Target, an HxlR family transcriptional regulator from Bacillota: MCLTLREEIKTKLKNKNFHCEKELTLSIISGKWKVVILWHLGVEGPHRFSDLQRLFENISHKTLSNQLKELIEDGIISRKVYPETPPKVEYSMTDLGYTLLPIIELMFTWGKKRITQLKQEKLI

Starting design, an 83-residue minibinder: GEEYVQALVDVLRAGKPASEEQSEIRKVLKRIKRNLSPAEQERIYRRTMRRLRRAARRLPDPARARSFVERVRVSFRMMGLVD

Folding the sequences together gives this model.
């Protein structure tokens, strides 16, 4: 189990600014990028930064770096530096991160069914 | 098809870190997808899940074993081998 959270989220929990567990979950996974990042790390295993960047046609280096930093600070993924020349850096799911995988699966399954329905109804 | 089922059982029993396990799971599932028909993929999935759940009950860390079994189940679906 990963033992960290971003200080922003910790502060909200300590100050009881979160009204329900849904807000905690959303704070950790919300945004355009994080669920897709976690899908690839969870299903495909460790990735380098450049591998992740190539998955998204329009994400800047800074945006991806910030997304990964937040996921690391929340304990969902880890970053490992291998002492090679040049150094190899990989990102991977933590044990805590893997507990999100069934949730990501349900989101993917729902989306897939909806796309199929839209095609059958000729809306896309 | 028994070789794929046994490979996944072997990964569970090896007890490596979860990210290394996931890399091995992915490799086996890619071979299944490449080499077997959709009907065979579903049969292998069912056999794999039965065997993994049985093997997991005999391991000393049941929470970790259940996590592995769940990750294999999700991987089969998300890689398109089953619905």
């Amino acid at each position: 189990m990963c033992l960290t959270l971003r200080e922003e989220i910790k502060t909200k929990l300590k100050n009881k600014n979160f009204h329900c567990e849904k807000e905690l979950t959303l704070s950790i996974i919300s945004g355009k990028w994080k669920v897709v990042i976690l899908w690839h790390l969870g299903v495909e295993g460790p990735h380098r930064f450049s591998d992740l960047q190539r998955l998204f046609e329009n994400i800047s280096h800074k945006t991806l770096s910030n997304q990964l930093k937040e996921l690391i600070e929340d304990g969902i993924i880890s970053r490992k530096v291998y002492p090679e020349t040049p150094p190899k850096v990989e990102y991977s799911m933590t044990d805590l991160g893997y507990t999100l995988l069934p949730i990501i699966e349900l989101m993917f399954t729902w989306g897939k069914k909806r796309i199929t329905q839209l095609k059958q109804e000729k809306l896309i | 098809g028994e070789e794929y089922v046994q490979a996944l059982v072997d990964v569970l029993r090896a007890g490596k870190p979860a990210s290394e396990e996931q890399s091995e799971i992915r490799k086996v599932l890619k071979r299944i997808k490449r080499n077997l028909s959709p009907a065979e993929q579903e049969r292998i999935y069912r056999r794999t899940m039965r065997r993994l759940r049985r093997a997991a009950r005999r391991l000393p860390d049941p929470a970790r074993a259940r996590s592995f079994v769940e990750r294999v189940r999700v991987s089969f679906r998300m890689m398109g081998l089953v619905d």

The site on the target is mostly helical. One part runs from Trp39 through Val43 and Glu44 into a loop at Gly45 and Pro46. Another lies along a helix bearing Tyr98, Leu101, Pro102, Glu105, Phe108 and Lys112, with Ser92 on a nearby strand. The binder meets this surface mainly with its second and fourth helices. All structures and outcomes described here are computed predictions for the interface, not measurements.

The first candidate combines p.Glu70Arg and p.Arg73Leu, which seem to hurt predicted binding. In the starting design, binder Glu70 on helix 4 rests against target Pro102, close to the like charge of Glu105, while binder Arg73 forms a salt bridge with that same glutamate. The altered binder cannot be placed reliably on the target. Leucine cannot make a salt bridge, which may be the cost, but the two swaps are not tested separately. The starting design stays.

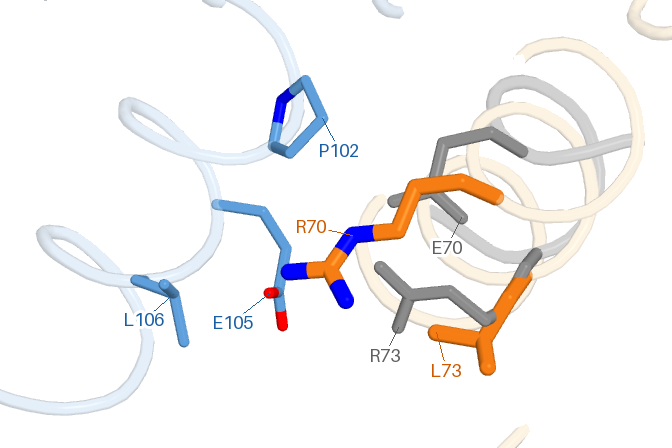
Swaps p.Glu70Arg and p.Arg73Leu, with old side chains in gray, new ones in orange, and target Pro102, Glu105 and Leu106 in blue. The close-ups each come from a single predicted structure, whose polar contacts are dashed; only those that persist from model to model count as bonds in the text.

When p.Arg26Asn and p.Met79Tyr are applied, binding is expected to weaken sharply. Beforehand, binder Arg26 on helix 2 lies against target Glu44, and binder Met79 on helix 4 touches target Val43. Afterwards there is no dependable model of the complex. A rigid aromatic ring may fit poorly where flexible methionine sat, though either swap could be responsible. Neither is kept.

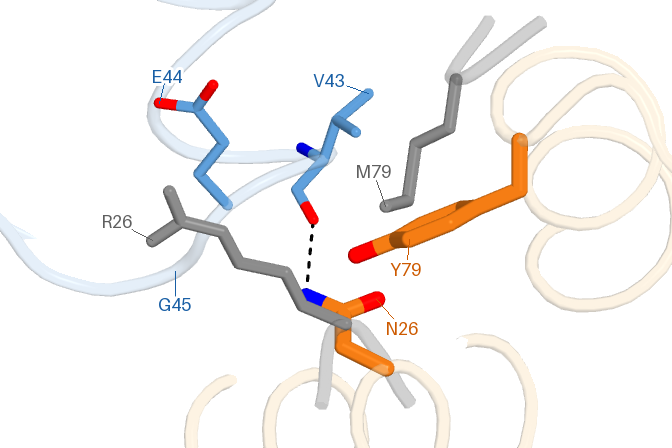
Swaps p.Arg26Asn and p.Met79Tyr beside target Val43, Glu44 and Gly45.

With p.Val74Ile and p.Met79Leu included, the binder is predicted to outbind the starting design. Binder Val74 on helix 4 touches target Leu101 and Glu105; isoleucine, one carbon larger, keeps both and also reaches Pro102. Binder Leu79 meets target Val43 as methionine did. Elsewhere, binder Arg77 gains a hydrogen bond to target Thr109, and binder Met78 loses contact with target Ile104. Fuller hydrophobic packing is a plausible explanation, with the credit belonging to the pair. This becomes the best design so far.

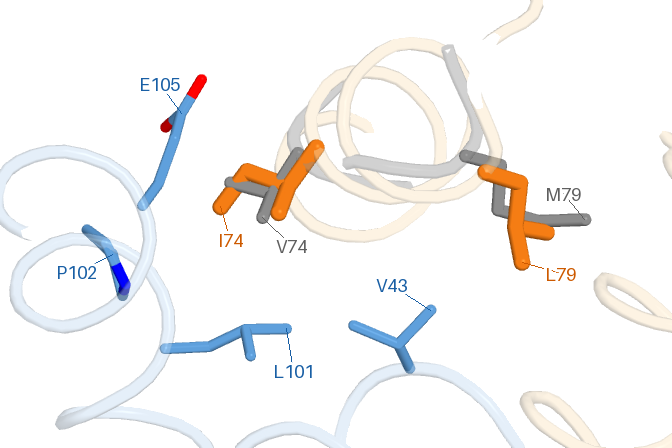
Swaps p.Val74Ile and p.Met79Leu with target Val43, Leu101, Pro102 and Glu105.

The single swap p.Arg71Ala seems to hurt modelled binding badly. Binder Arg71 on helix 4 lies against target Tyr98, and with alanine there the binder has no convincing position on the target. Arginine's long chain and flat, charged tip suit an aromatic neighbour, whereas alanine offers only a methyl group. The side chain appears important, although its tyrosine contact may not be the whole reason. Arg71 stays.

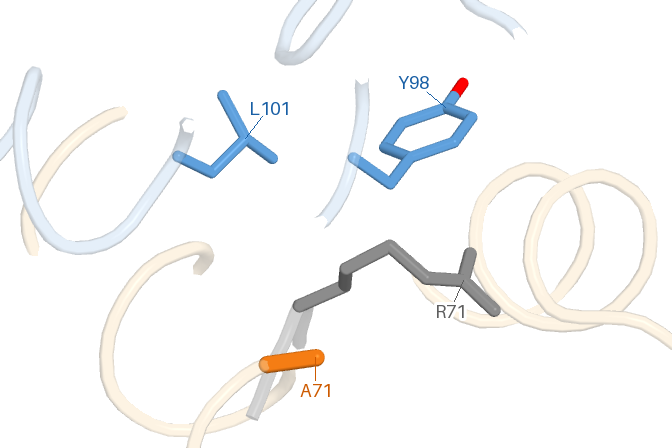
Swap p.Arg71Ala near target Tyr98 and Leu101.

When p.Arg26Tyr and p.Ile74Lys are applied, the predicted hold on the target should weaken greatly. In the best design so far, binder Arg26 touches target Glu44, and binder Ile74 sits against target Leu101, Pro102 and Glu105. The new complex is too uncertain for its contacts to be read. Lysine could in principle pair with the glutamate, but pressing a charge against leucine and proline is probably costly. The bulky tyrosine may contribute too, and both swaps are dropped.

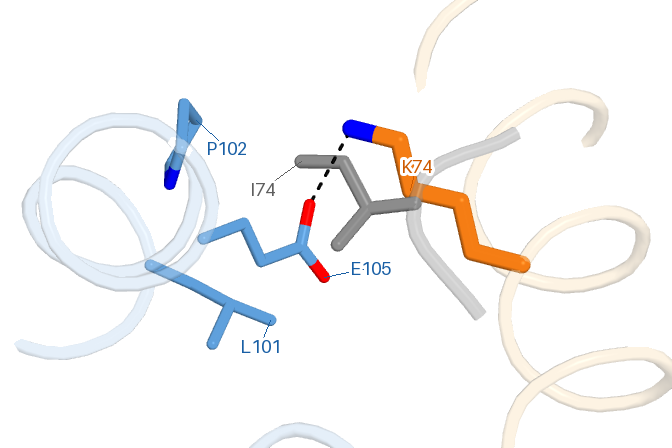
Swap p.Ile74Lys with target Leu101, Pro102 and Glu105.

Carrying p.Ser19Pro and p.Met78Leu, the binder is expected to outbind the best design so far. Binder Ser19 on helix 2 touches only target Pro46, while proline's nonpolar ring also reaches Ser92 and Tyr98. Binder Leu78 keeps methionine's contacts with target Trp39, Val43, Glu105 and Phe108, using a less flexible side chain. Binder Arg26 gains a salt bridge with target Glu44, while binder Gln22 and Arg77 lose their contacts with target Gly45 and Thr109, respectively. Broader packing and reduced flexibility could both help. The two swaps are carried forward together.

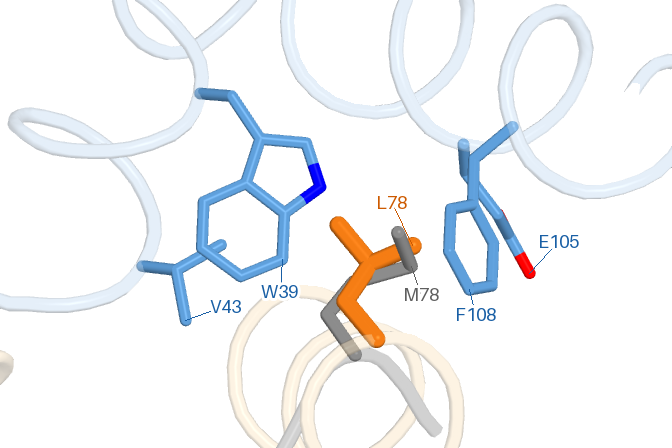
Swap p.Met78Leu among target Trp39, Val43, Glu105 and Phe108.

On its own, p.Arg26Ser seems to help predicted binding. Binder Arg26 both touches target Glu44 and forms a salt bridge with it. Serine keeps the touch, and binder Lys30, one helical turn along, takes over the salt bridge. A likely reading is that the small side chain makes room for lysine, so the glutamate keeps a positive partner with less crowding. This candidate is now the best design so far.

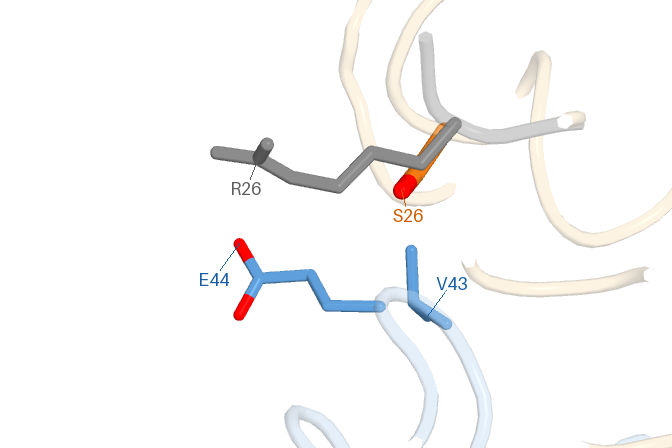
Swap p.Arg26Ser beside target Val43 and Glu44.

When p.Glu70Asp and p.Arg77His are applied, computed binding should persist about unchanged. Binder Glu70 only grazes target Pro102, and the shorter aspartate makes no lasting contact. Binder Arg77 on helix 4 lies against target Glu105 and forms a salt bridge with it; histidine stays against that glutamate, hydrogen bonds to it and also touches target Phe108. These contacts may offset the lost charge pair. Neither swap is adopted.

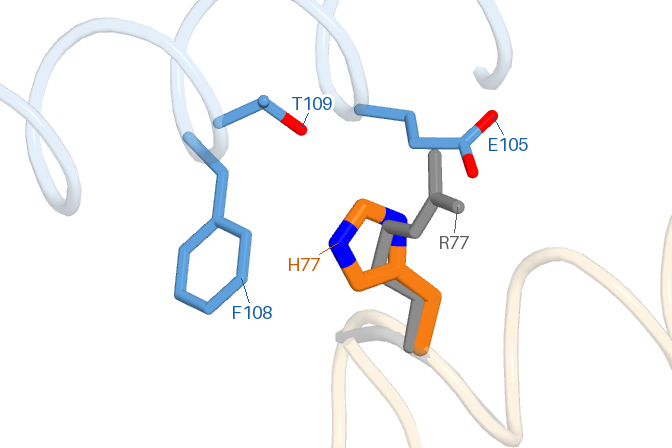
Swap p.Arg77His with target Glu105, Phe108 and Thr109.

With p.Ser23His and p.Arg71Ile included, the binder is predicted to fall far short of the best design so far. Binder Ser23 on helix 2 only brushes target Glu44, Gly45 and Pro46, whereas histidine hydrogen bonds to the Glu44 backbone. Binder Gln22 also gains packing against target Gly42, Val43 and Gly45. However, binder Ile71 scarcely reaches target Tyr98, where arginine rested, and binder Pro19 loses that tyrosine too. Looser packing around the ring may outweigh the gains, in line with the earlier loss of Arg71, though the histidine could share the blame. Both swaps are discarded.

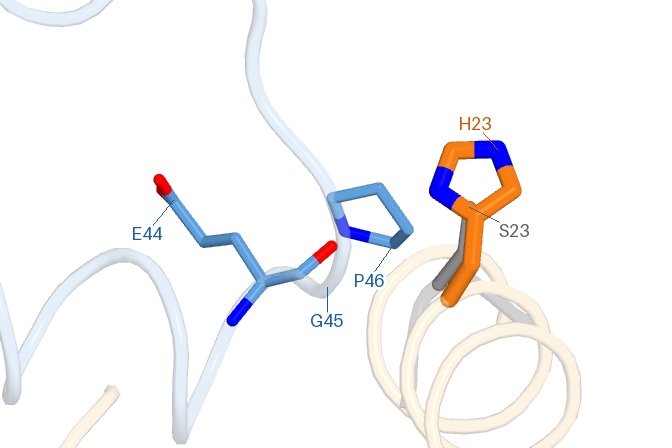
Swap p.Ser23His beside target Glu44, Gly45 and Pro46.

The swap p.Arg77Glu seems to hurt predicted binding severely. Binder Glu77 still touches target Glu105 and also meets Thr109, but arginine's salt bridge gives way to neighbouring negative charges. Binder Glu70 now sits near target Glu105 as well, and binder Asp83, at the chain's end, loses its salt bridge with target Lys112. Charge repulsion is the most likely cause. Arg77 is retained.

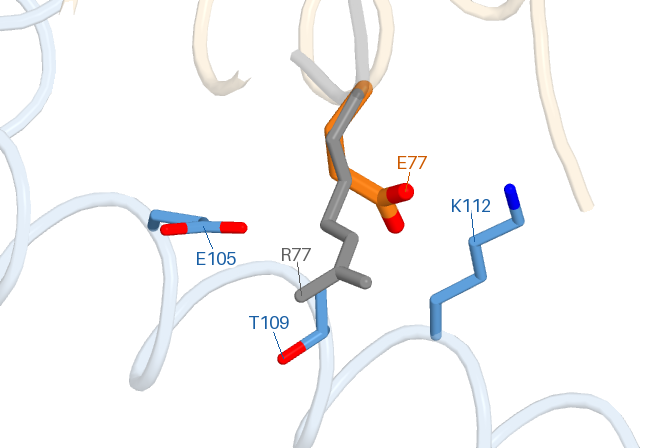
Swap p.Arg77Glu with target Glu105, Thr109 and Lys112.

When p.Gln22Phe and p.Ser75Asn are applied, binding is expected to become much weaker. Binder Gln22 on helix 2 hydrogen bonds to the backbone of target Gly42 and Val43 and leans on Tyr98, while binder Ser75 on helix 4 only skims target Val43. The candidate yields no trustworthy bound arrangement. Phenylalanine's side chain cannot make those hydrogen bonds, which makes it the likelier culprit, but the asparagine's effect is not isolated. Neither goes forward.

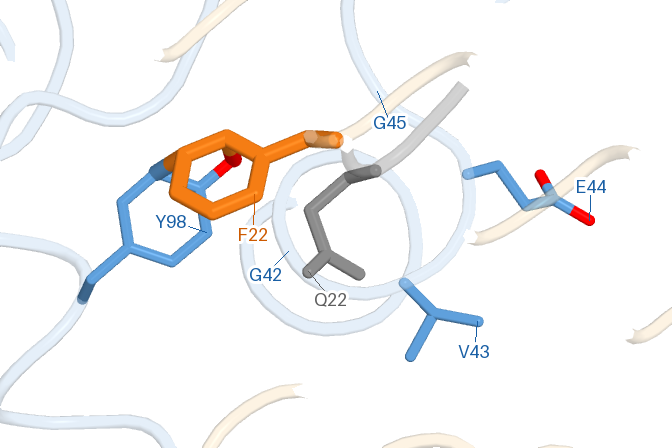
Swap p.Gln22Phe near target Gly42, Val43, Glu44, Gly45 and Tyr98.

As long as p.Arg73Pro and p.Arg77Glu are included, the binder is predicted to underperform the best design so far by a wide margin. Both binder arginines give up their salt bridges with target Glu105. Binder Pro73 has no stable contact, while Glu77 lies against target Glu105 and Phe108. Binder Leu78 loses touch with that glutamate, although binder Gln22 gains packing against target Gly42 and Val43. The charge reversal is already damaging alone, and proline may also distort helix 4. The pair is set aside.

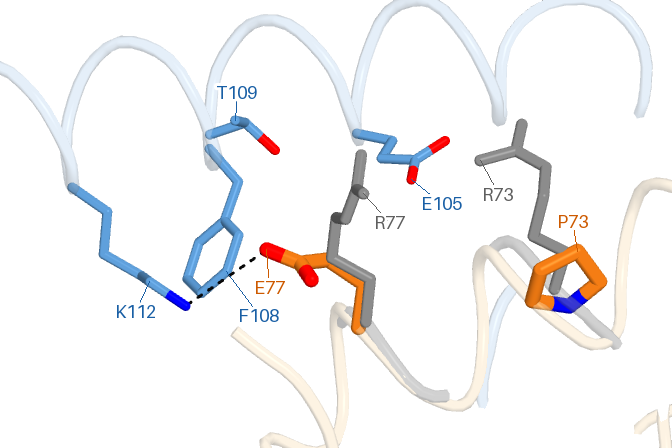
Swaps p.Arg77Glu and p.Arg73Pro with target Glu105, Phe108, Thr109 and Lys112.

Together, p.Ala18Thr and p.Leu78Tyr seem to hurt modelled binding greatly. Binder Ala18 on helix 2 touches target Tyr98, a contact threonine does not hold. Binder Tyr78 keeps target Trp39 and Val43 but leaves Glu105 and Phe108, hydrogen bonding to His40 and Glu44 instead. Binder Ile74 picks up target Trp39 and binder Arg77 bonds to target Thr109, while binder Asp83 loses target Lys112. The new hydrogen bonds apparently do not repay the displaced packing and lost salt bridge, though either swap may contribute. Both are left out.

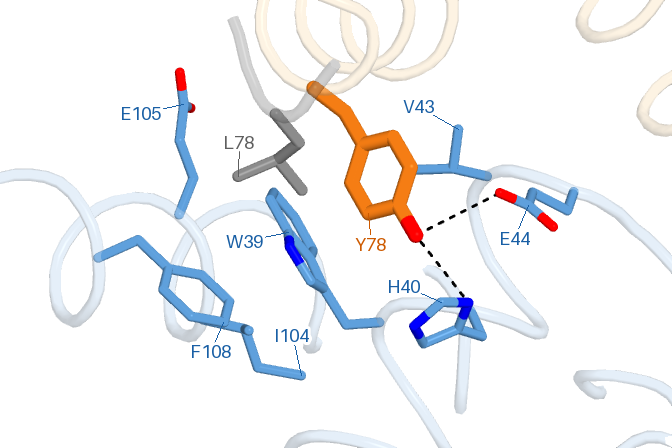
Swap p.Leu78Tyr among target Trp39, His40, Val43, Glu44, Ile104, Glu105 and Phe108.

When p.Met49Leu is applied, predicted binding should stay about the same. Binder position 49 is on helix 3, and neither methionine nor leucine there makes sustained contact with the target. A conservative change away from the interface presumably has little to alter. Met49 remains.

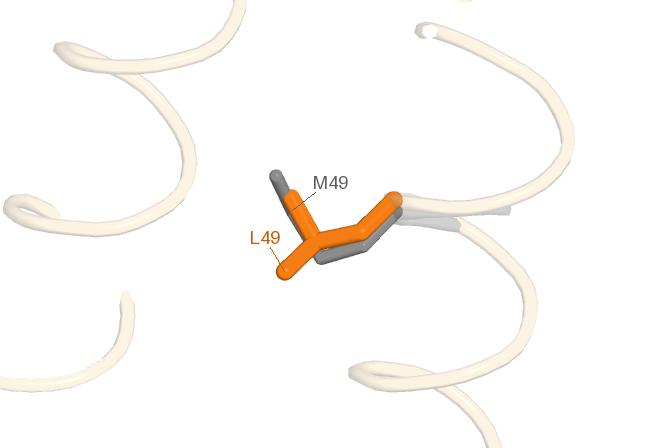
Swap p.Met49Leu, with no target residue close enough to be drawn.

With p.Pro19Met and p.Arg77Lys included, the binder is expected to bind less well than the best design so far. Binder Met19 keeps target Pro46 and Ser92 but loses proline's contact with Tyr98. Binder Lys77 preserves both the packing and the salt bridge with target Glu105, although binder Leu78 no longer touches that residue. Binder Gln22 gains contact with target Gly42, Val43 and Gly45. Since the charge pair survives, lost packing is the more plausible cause, but it cannot be pinned on one swap. Neither is kept.

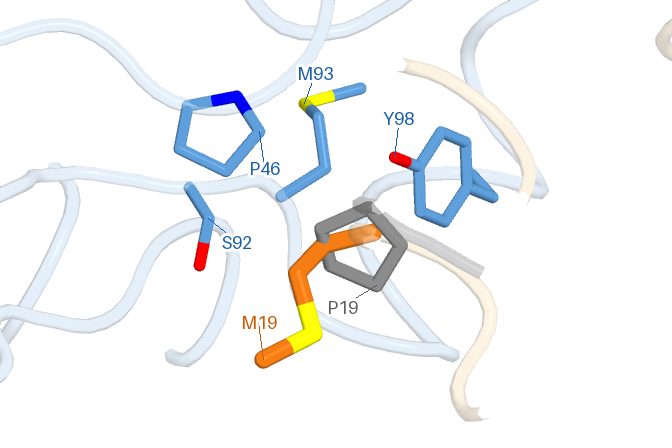
Swap p.Pro19Met with target Pro46, Ser92, Met93 and Tyr98.

The pair p.Ala18Val and p.Ser75Val seems not to matter for predicted binding. Binder Val18 touches target Tyr98 as alanine does. Binder Val75 settles against target Val43, which Ser75 hardly reaches, and binder Ser26 gains contact there too. In exchange, binder Gln22 loses its hydrogen bond to the target Val43 backbone, binder Arg71 comes off target Tyr98, and binder Glu70 approaches the like charge of target Glu105. Gains and losses may roughly cancel, and the swaps are not adopted.

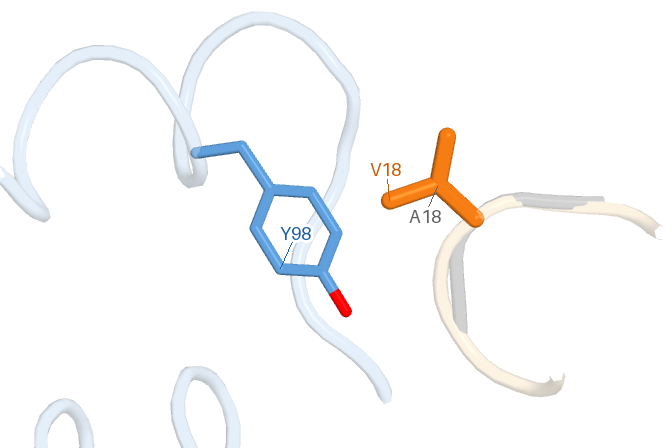
Swap p.Ala18Val beside target Tyr98.

The best design overall carries p.Ser19Pro, p.Arg26Ser, p.Val74Ile, p.Met78Leu and p.Met79Leu. It is predicted to bind far better than the starting design, and its interface is modelled with confidence.

Final sequence: GEEYVQALVDVLRAGKPAPEEQSEISKVLKRIKRNLSPAEQERIYRRTMRRLRRAARRLPDPARARSFVERVRISFRLLGLVD

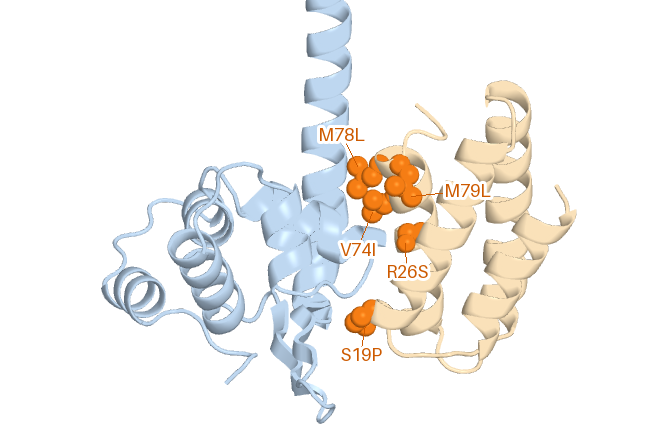
The whole final complex, with the target in pale blue, the binder in pale orange, and side chains that differ from the start as orange spheres.

Against this target, the predictions favor medium-sized aliphatic side chains on binder helix 4: Ile74 against target Leu101 and Pro102, Leu78 among target Trp39, Val43 and Phe108, and Leu79 on target Val43. They also favor keeping target Tyr98 covered by binder Ala18, Pro19, Gln22 and Arg71, with the glutamine's amide hydrogen bonding to the target backbone at Gly42 and Val43. Complementary charges surround this packing. Binder Arg73 and Arg77 pair with target Glu105, binder Asp83 with target Lys112, and binder Lys30 with target Glu44 when a small serine occupies position 26.

The predictions argue most directly against a negative charge at binder position 77 and against trimming Arg71 to alanine. On the weaker evidence of paired swaps, they also disfavor lysine at 74, aromatic rings at 22, 26, 78 or 79, and giving up Arg73 or Pro19. Leucine at 49, aspartate at 70 with histidine at 77, and valines at 18 and 75 together are tolerated but bring no predicted gain.